The starting design is an 80-residue minibinder whose second and third helices lie against a helical stretch of its target, NAD(P)H-quinone oxidoreductase subunit I. All structures and binding effects described here are computed, not measured.

Target sequence: MGAAFPMQAANCKQPPGIIVPVVNLKRCEGKADCVPVCPENVFEVRRIDDADFQALGFMNRLKLRVHGMQVAYTPNADACRACGLCVKACPEHAITLTRR

Starting binder: SLEEERAVRRIMSIADKYIDRIARRFGASRRRVREVVYRMAVEGRRLFRMLLEREKSDRRIYEILVDVFKDELREAARRD

A model of the two together, with the target as the first chain:
Amino acid sequence: MGAAFPMQAANCKQPPGIIVPVVNLKRCEGKADCVPVCPENVFEVRRIDDADFQALGFMNRLKLRVHGMQVAYTPNADACRACGLCVKACPEHAITLTRR
Amino acid sequence: SLEEERAVRRIMSIADKYIDRIARRFGASRRRVREVVYRMAVEGRRLFRMLLEREKSDRRIYEILVDVFKDELREAARRD
């Protein structure tokens, strides 16, 4: 009797962690549409880190103050399978998929 | 636009209100602080107009200004 392998990844184009989302902090306004659509829970929307905020130019710092200080981070990027749902879902077009 | 010009004037008025505090915090002359704030207020005038529609507190706007202009104000101090 041969062994059965019951599980395989679904809804993904790529192995995990090869092509991952990169968030453009100049575009991101913290609307969090990427969070519920990601099947691998890659994203966390939270207050921008002080270091990332200071690395922006003053115009982008001002933009974040106008729209709120929330941005999307990718703490679980290693789990990303490049399905593209986050790119489609982001109203600010802040997310690109990039080979790392 | 007239609304953007009003925004610049409002930002400068707030900077003047807090000018001694800004100058002391960054170690820069009042004149140099005013120069930096003016240049940046003009450059960011559209966004400042939007900010001023939402935030009415002079104190909160002052806090935002120093946070947003931090690098430019520090540079002003080094050149004094």
């Amino acid at each position: 009797m041969g062994a059965a392998f019951p599980m395989q990844a679904a809804n993904c184009k790529q192995p995990p962690g090869i092509i991952v989302p990169v968030v453009n902090l100049k575009r991101c306004e913290g609307k969090a549409d990427c969070v519920p659509v990601c099947p691998e829970n890659v994203f966390e929307v939270r207050r921008i880190d002080d270091a990332d905020f200071q690395a922006l130019g003053f115009m982008n710092r001002l933009k974040l103050r106008v729209h709120g200080m929330q941005v999307a981070y990718t703490p679980n990027a290693d789990a990303c399978r490049a399905c593209g749902l986050c790119v489609k879902a982001c109203p600010e077009h802040a997310i690109t998929l990039t080979r790392r | 636009s007239l609304e953007e010009e009003r925004a610049v004037r409002r930002i400068m008025s707030i900077a003047d209100k807090y000018i001694d505090r800004i100058a002391r915090r960054f170690g820069a002359s009042r004149r140099r602080v005013r120069e930096v704030v003016y240049r940046m207020a003009v450059e960011g005038r559209r966004l400042f107009r939007m900010l001023l529609e939402r935030e009415k507190s002079d104190r909160r706007i002052y806090e935002i200004l120093v946070d947003v202009f931090k690098d430019e104000l520090r540079e002003a101090a080094r050149r004094d």

Largely nonpolar binder side chains cover target Phe58, Leu62 and Val66, while acidic ones pair with target Arg61 and Arg65. Each step edits the incumbent, the best design so far. Residues belong to the binder unless marked as the target's.

Leu47 rests on target Leu62 and Lys63, and Glu72 forms a salt bridge with target Arg61. What happens to affinity on changing Leu47 to Ile and Glu72 to Gln?

Predicted affinity falls, and no reliable pose emerges. Branching nearer the backbone may spoil the fit, or the lost charge may matter.

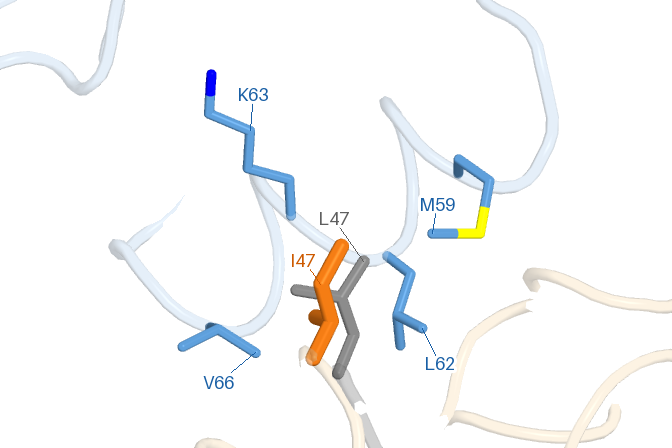
Leu47 to Ile near target Leu62 and Lys63, with the old side chain gray, the new one orange and target residues blue. Dashes in these pictures mark polar contacts in a single prediction; the text follows the consensus of the predictions, so the two can differ.

Ile64 touches target Arg65, while Val68 nestles among target Phe58, Arg61 and Leu62, with a backbone hydrogen bond to that Arg61. How do Ile64 to Tyr and Val68 to Trp affect affinity?

Computed affinity decreases, and the binder's placement becomes uncertain. Tryptophan may be too bulky for valine's niche.

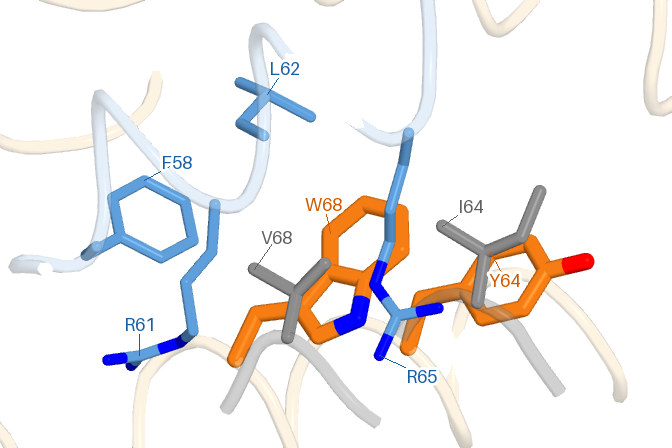
Val68 to Trp and Ile64 to Tyr, with target Phe58, Arg61, Leu62 and Arg65.

Met50 and Arg54 touch target Val66, and Arg54 hydrogen-bonds to its backbone; Arg60 has no lasting contact. Do Met50 to Trp, Arg54 to Gly and Arg60 to Trp weaken the binder?

Yes, it is predicted to be weaker, with no dependable pose. Glycine cannot supply arginine's side-chain hydrogen bond, which may contribute.

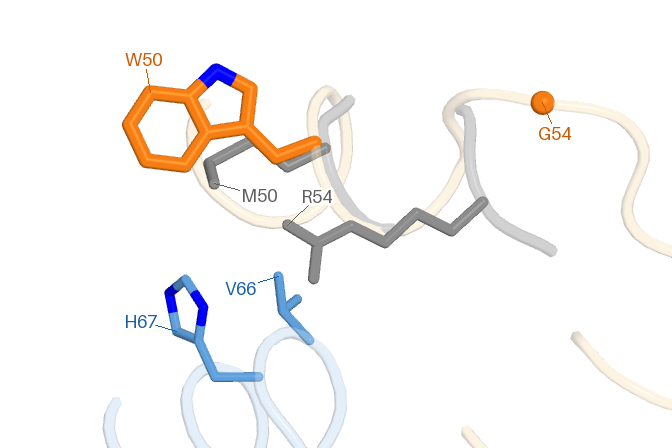
Arg54 to Gly and Met50 to Trp, overlaid on the earlier pose beside target Val66 and His67.

Glu43 lies against target Phe58, whereas Ile19 and Tyr38 make no regular target contact. What do Ile19 to Leu, Tyr38 to Glu and Glu43 to Met do to binding?

Modelled binding holds about steady, so the edits are not kept. Met43 meets the same ring, suggesting that this contact needs no charge.

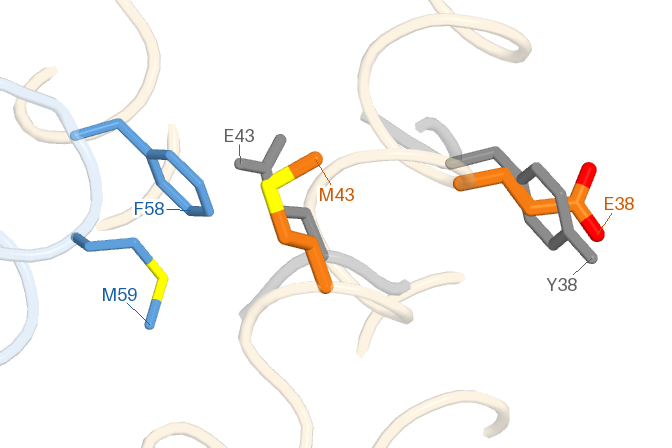
Glu43 to Met and Tyr38 to Glu, with target Phe58 and Met59.

Met40 also touches target Phe58, while Ile19 is outside the interface. Is a variant with Ile19 to Val and Met40 to Ala stronger or weaker than the incumbent?

Neither: it is predicted to be about on par, and the starting design stays. Ala40 still reaches target Phe58, Glu72 joins it, and Glu43 picks up target Met59, perhaps offsetting the smaller side chain.

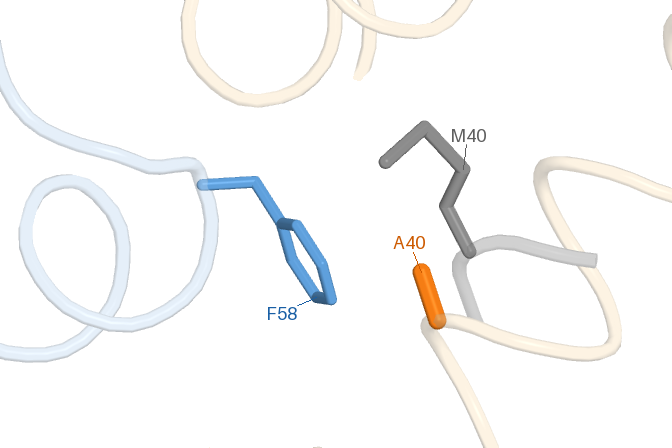
Met40 to Ala beside target Phe58.

Gly44 grazes target Phe58, Met59 and Leu62, Phe69 leans on target Phe58, and Asp71 pairs with target Arg61. What happens to affinity with Gly44 to Ser, Phe69 to Val and Asp71 to Pro?

Expected affinity falls, with no clear binding arrangement. Proline removes a charge and may distort the third helix, though either other edit could also hurt.

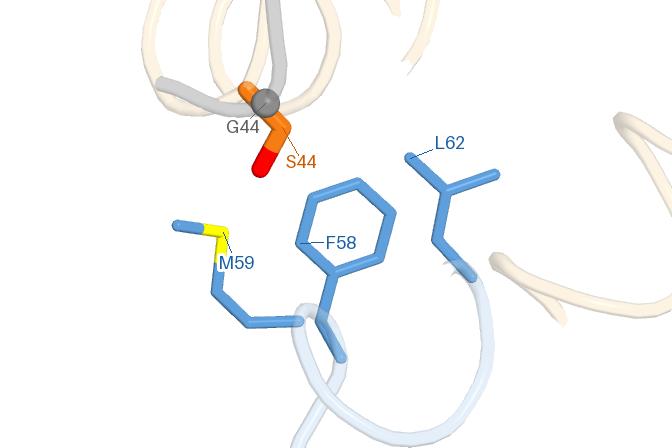
Gly44 to Ser beside target Phe58, Met59 and Leu62.

Met40 and Phe69 contact target Phe58, and Phe48 contacts target Leu62. How would you judge the effect of Met40 to His, Phe48 to Trp and Phe69 to Met?

Predicted affinity increases greatly, and this variant becomes the incumbent. His40 and Met69 stay on target Phe58, while Trp48 spans target Phe58 and Leu62. Glu43 gains target Met59, and Lys70 loses its packing against target Gln54. The broader tryptophan ring plausibly covers the nonpolar patch better, but no edit can be credited alone.

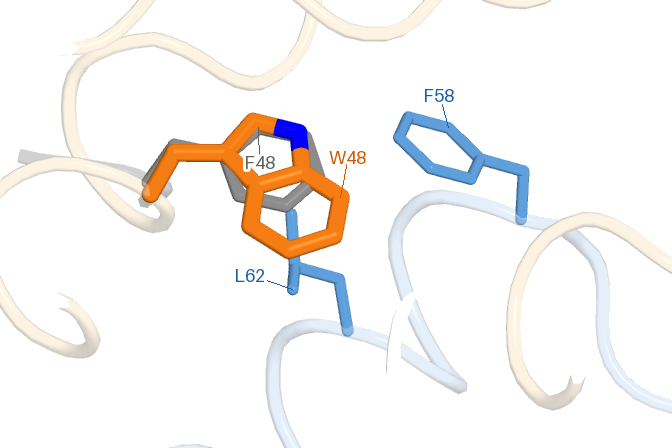
Phe48 to Trp beside target Phe58 and Leu62.

Glu43 and Val68 both press on target Phe58 and its neighbours, which Gly44 only brushes. Do Glu43 to Ile, Gly44 to Leu and Val68 to Asp weaken the binder?

Yes, computed binding is far weaker, and the pose is unresolved. Aspartate brings charge into a nonpolar site, and leucine may crowd the space glycine leaves.

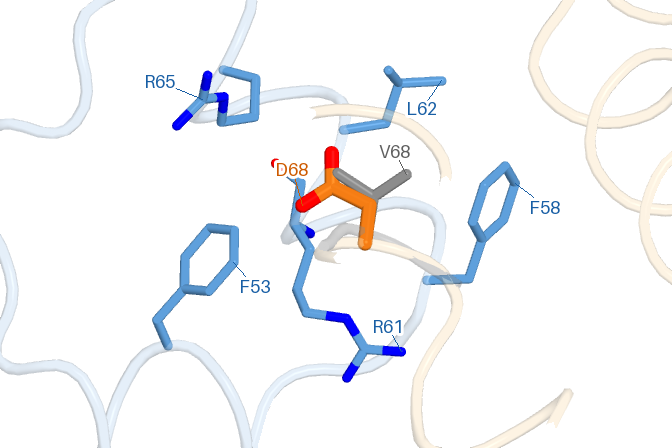
Val68 to Asp, overlaid on the earlier pose among target Phe58, Arg61 and Leu62.

Arg9 has no consistent target partner, and Ile64 lies against target Arg65. What do Arg9 to Glu and Ile64 to Tyr do to binding?

They strengthen predicted binding, and both join the incumbent. Tyr64 keeps target Arg65, which Leu51 now also touches, while Asp67 leaves target Phe53. An aromatic ring suits arginine's flat, charged end, although Glu9 could help indirectly. The earlier loss involving Tyr64 therefore probably reflects its companion, Trp68.

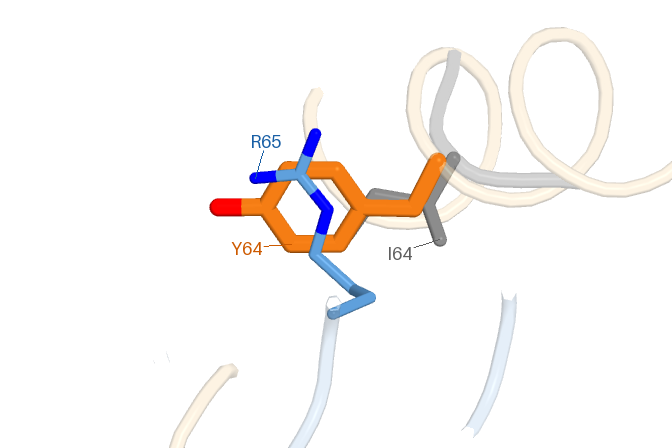
Ile64 to Tyr beside target Arg65.

Leu47 now contacts target Leu62, Lys63 and Val66, and Glu72 still pairs with target Arg61. Is a variant with Leu47 to Val and Glu72 to Asp stronger or weaker than the incumbent?

It is predicted to be much weaker, without a trustworthy pose. Both edits shorten a side chain while preserving its character, so reach may matter.

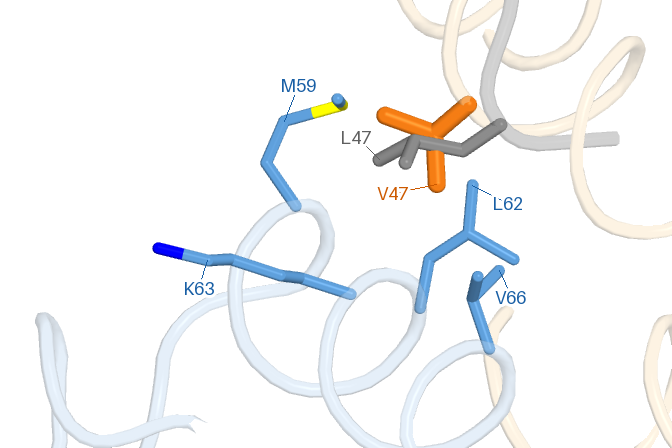
Leu47 to Val beside target Leu62, Lys63 and Val66.

Arg54 holds target Val66, Tyr64 meets target Arg65, and Lys70 skims target Gln54. What happens to affinity with Arg54 to Phe, Tyr64 to Glu and Lys70 to His?

Modelled affinity falls sharply. Phe54 and His70 make no lasting contact, and Glu64 touches target Arg65 without forming a salt bridge. Losing the hydrogen bond to target Val66 and the tyrosine ring probably both count.

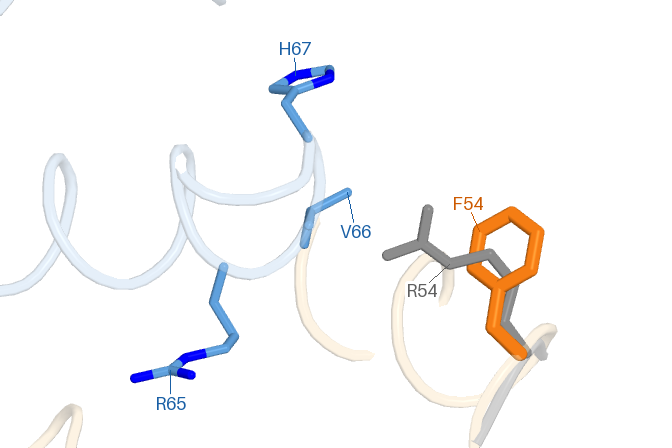
Arg54 to Phe near target Arg65, Val66 and His67.

Val68 sits among target Phe58, Arg61 and Leu62, Met69 touches target Phe58, and Lys70 brushes target Gln54. How do Val68 to Asp, Met69 to Trp and Lys70 to His affect affinity?

Computed affinity decreases greatly. Trp69 and His70 retain their predecessors' contacts. Asp68 keeps the backbone hydrogen bond and gains a salt bridge to target Arg65, but gives up valine's packing, while Asp71 loses its bridge to target Arg61. The new charge pair apparently cannot repay those losses.

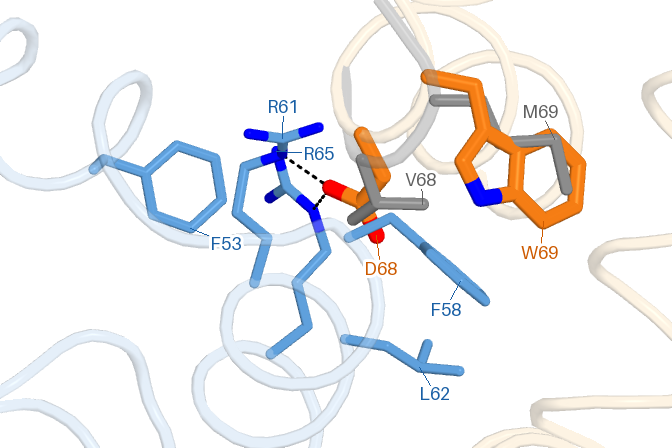
Val68 to Asp and Met69 to Trp, with target Phe58, Arg61, Leu62 and Arg65.

Trp48 covers target Phe58 and Leu62, and Arg54 bonds to target Val66. Do Trp48 to Ile and Arg54 to Tyr weaken the binder?

Yes, predicted binding is much weaker. The binder sits differently, with Ile48 disengaged and Tyr54 against target Phe58 and Met59. The replaced residues may help fix its orientation.

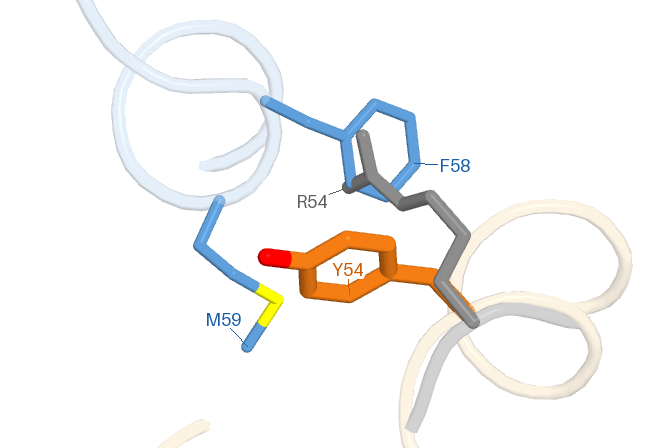
Arg54 to Tyr near target Phe58 and Met59, with the old binder overlaid on the new pose.

His40 rests on target Phe58, and Glu72 pairs with target Arg61. What do His40 to Tyr and Glu72 to Asp do to binding?

They greatly weaken modelled binding. Both new residues keep those partners, although Asp71 loses its salt bridge to target Arg61. The contacts do not fully explain so large a drop.

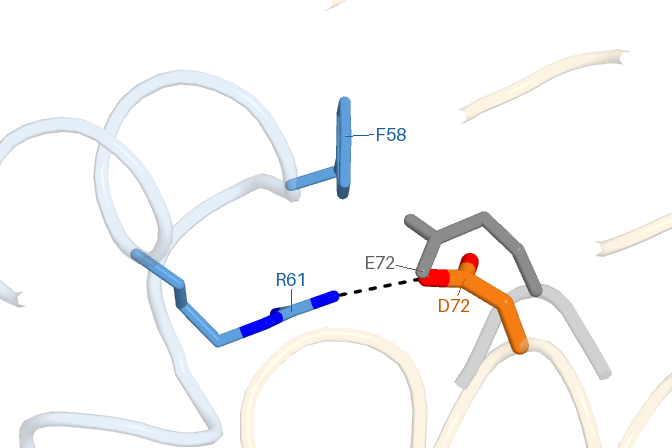
Glu72 to Asp beside target Phe58 and Arg61.

Arg54 grips target Val66, and Tyr64 lies on target Arg65. Is a variant with Arg54 to Tyr and Tyr64 to Val stronger or weaker than the incumbent?

It is expected to be far weaker, and it cannot be placed reliably. Tyrosine may fail to reproduce arginine's hydrogen bond, and valine offers less surface than a ring.

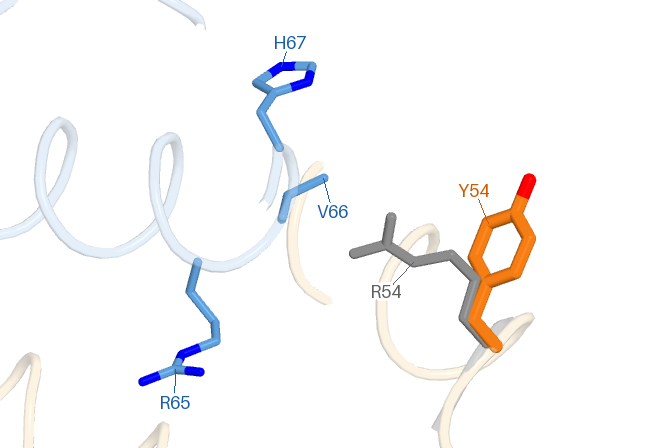
Arg54 to Tyr, overlaid on the earlier pose near target Arg65, Val66 and His67.

Asp67 and Glu72 form salt bridges with target Arg65 and Arg61, respectively. What happens to affinity with Asp67 to Arg and Glu72 to His?

Predicted affinity falls steeply, leaving no convincing pose. Both acids are gone, and Arg67 probably repels the target's arginines.

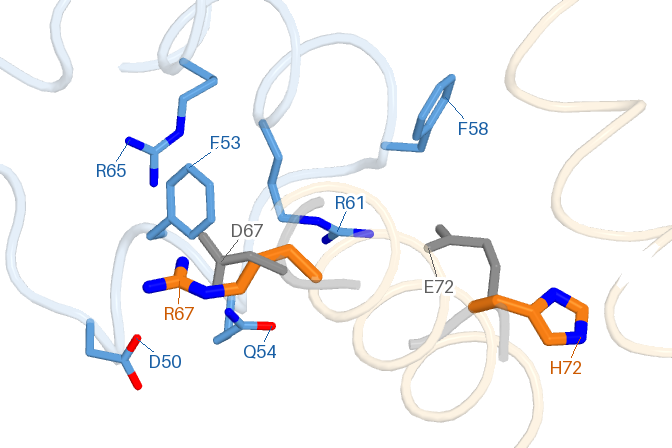
Asp67 to Arg and Glu72 to His, overlaid on the earlier pose near target Arg61 and Arg65.

The best design overall carries Arg9 to Glu, Met40 to His, Phe48 to Trp, Ile64 to Tyr and Phe69 to Met. It is predicted to bind far better than the start, with a confidently modelled interface.

Final binder: SLEEERAVERIMSIADKYIDRIARRFGASRRRVREVVYRHAVEGRRLWRMLLEREKSDRRIYEYLVDVMKDELREAARRD

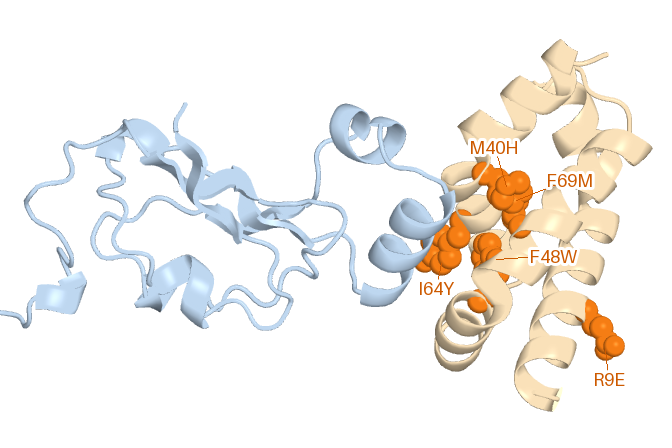
The final complex, with the target pale blue, the binder pale orange and side chains that differ from the start as orange spheres.

The predictions favor a binder that covers target Phe58, Leu62 and Val66 with well-fitted, mostly nonpolar side chains: Leu47, Val68 and the combination of His40, Trp48 and Met69, supported by Met50 and Leu51. Around that patch, they favor Arg54 bonding to the backbone of target Val66, aromatic Tyr64 and acidic Asp67 at target Arg65, and acidic Asp71 and Glu72 at target Arg61.

Because the edits come in groups, individual preferences remain inferences. Positions 19, 38 and 43 appear to tolerate some change. The predictions argue against charge or great bulk at 68, enlarging Gly44, beta-branched residues at 47, replacing Arg54, and shortening, neutralizing or reversing the acids that face the target's arginines.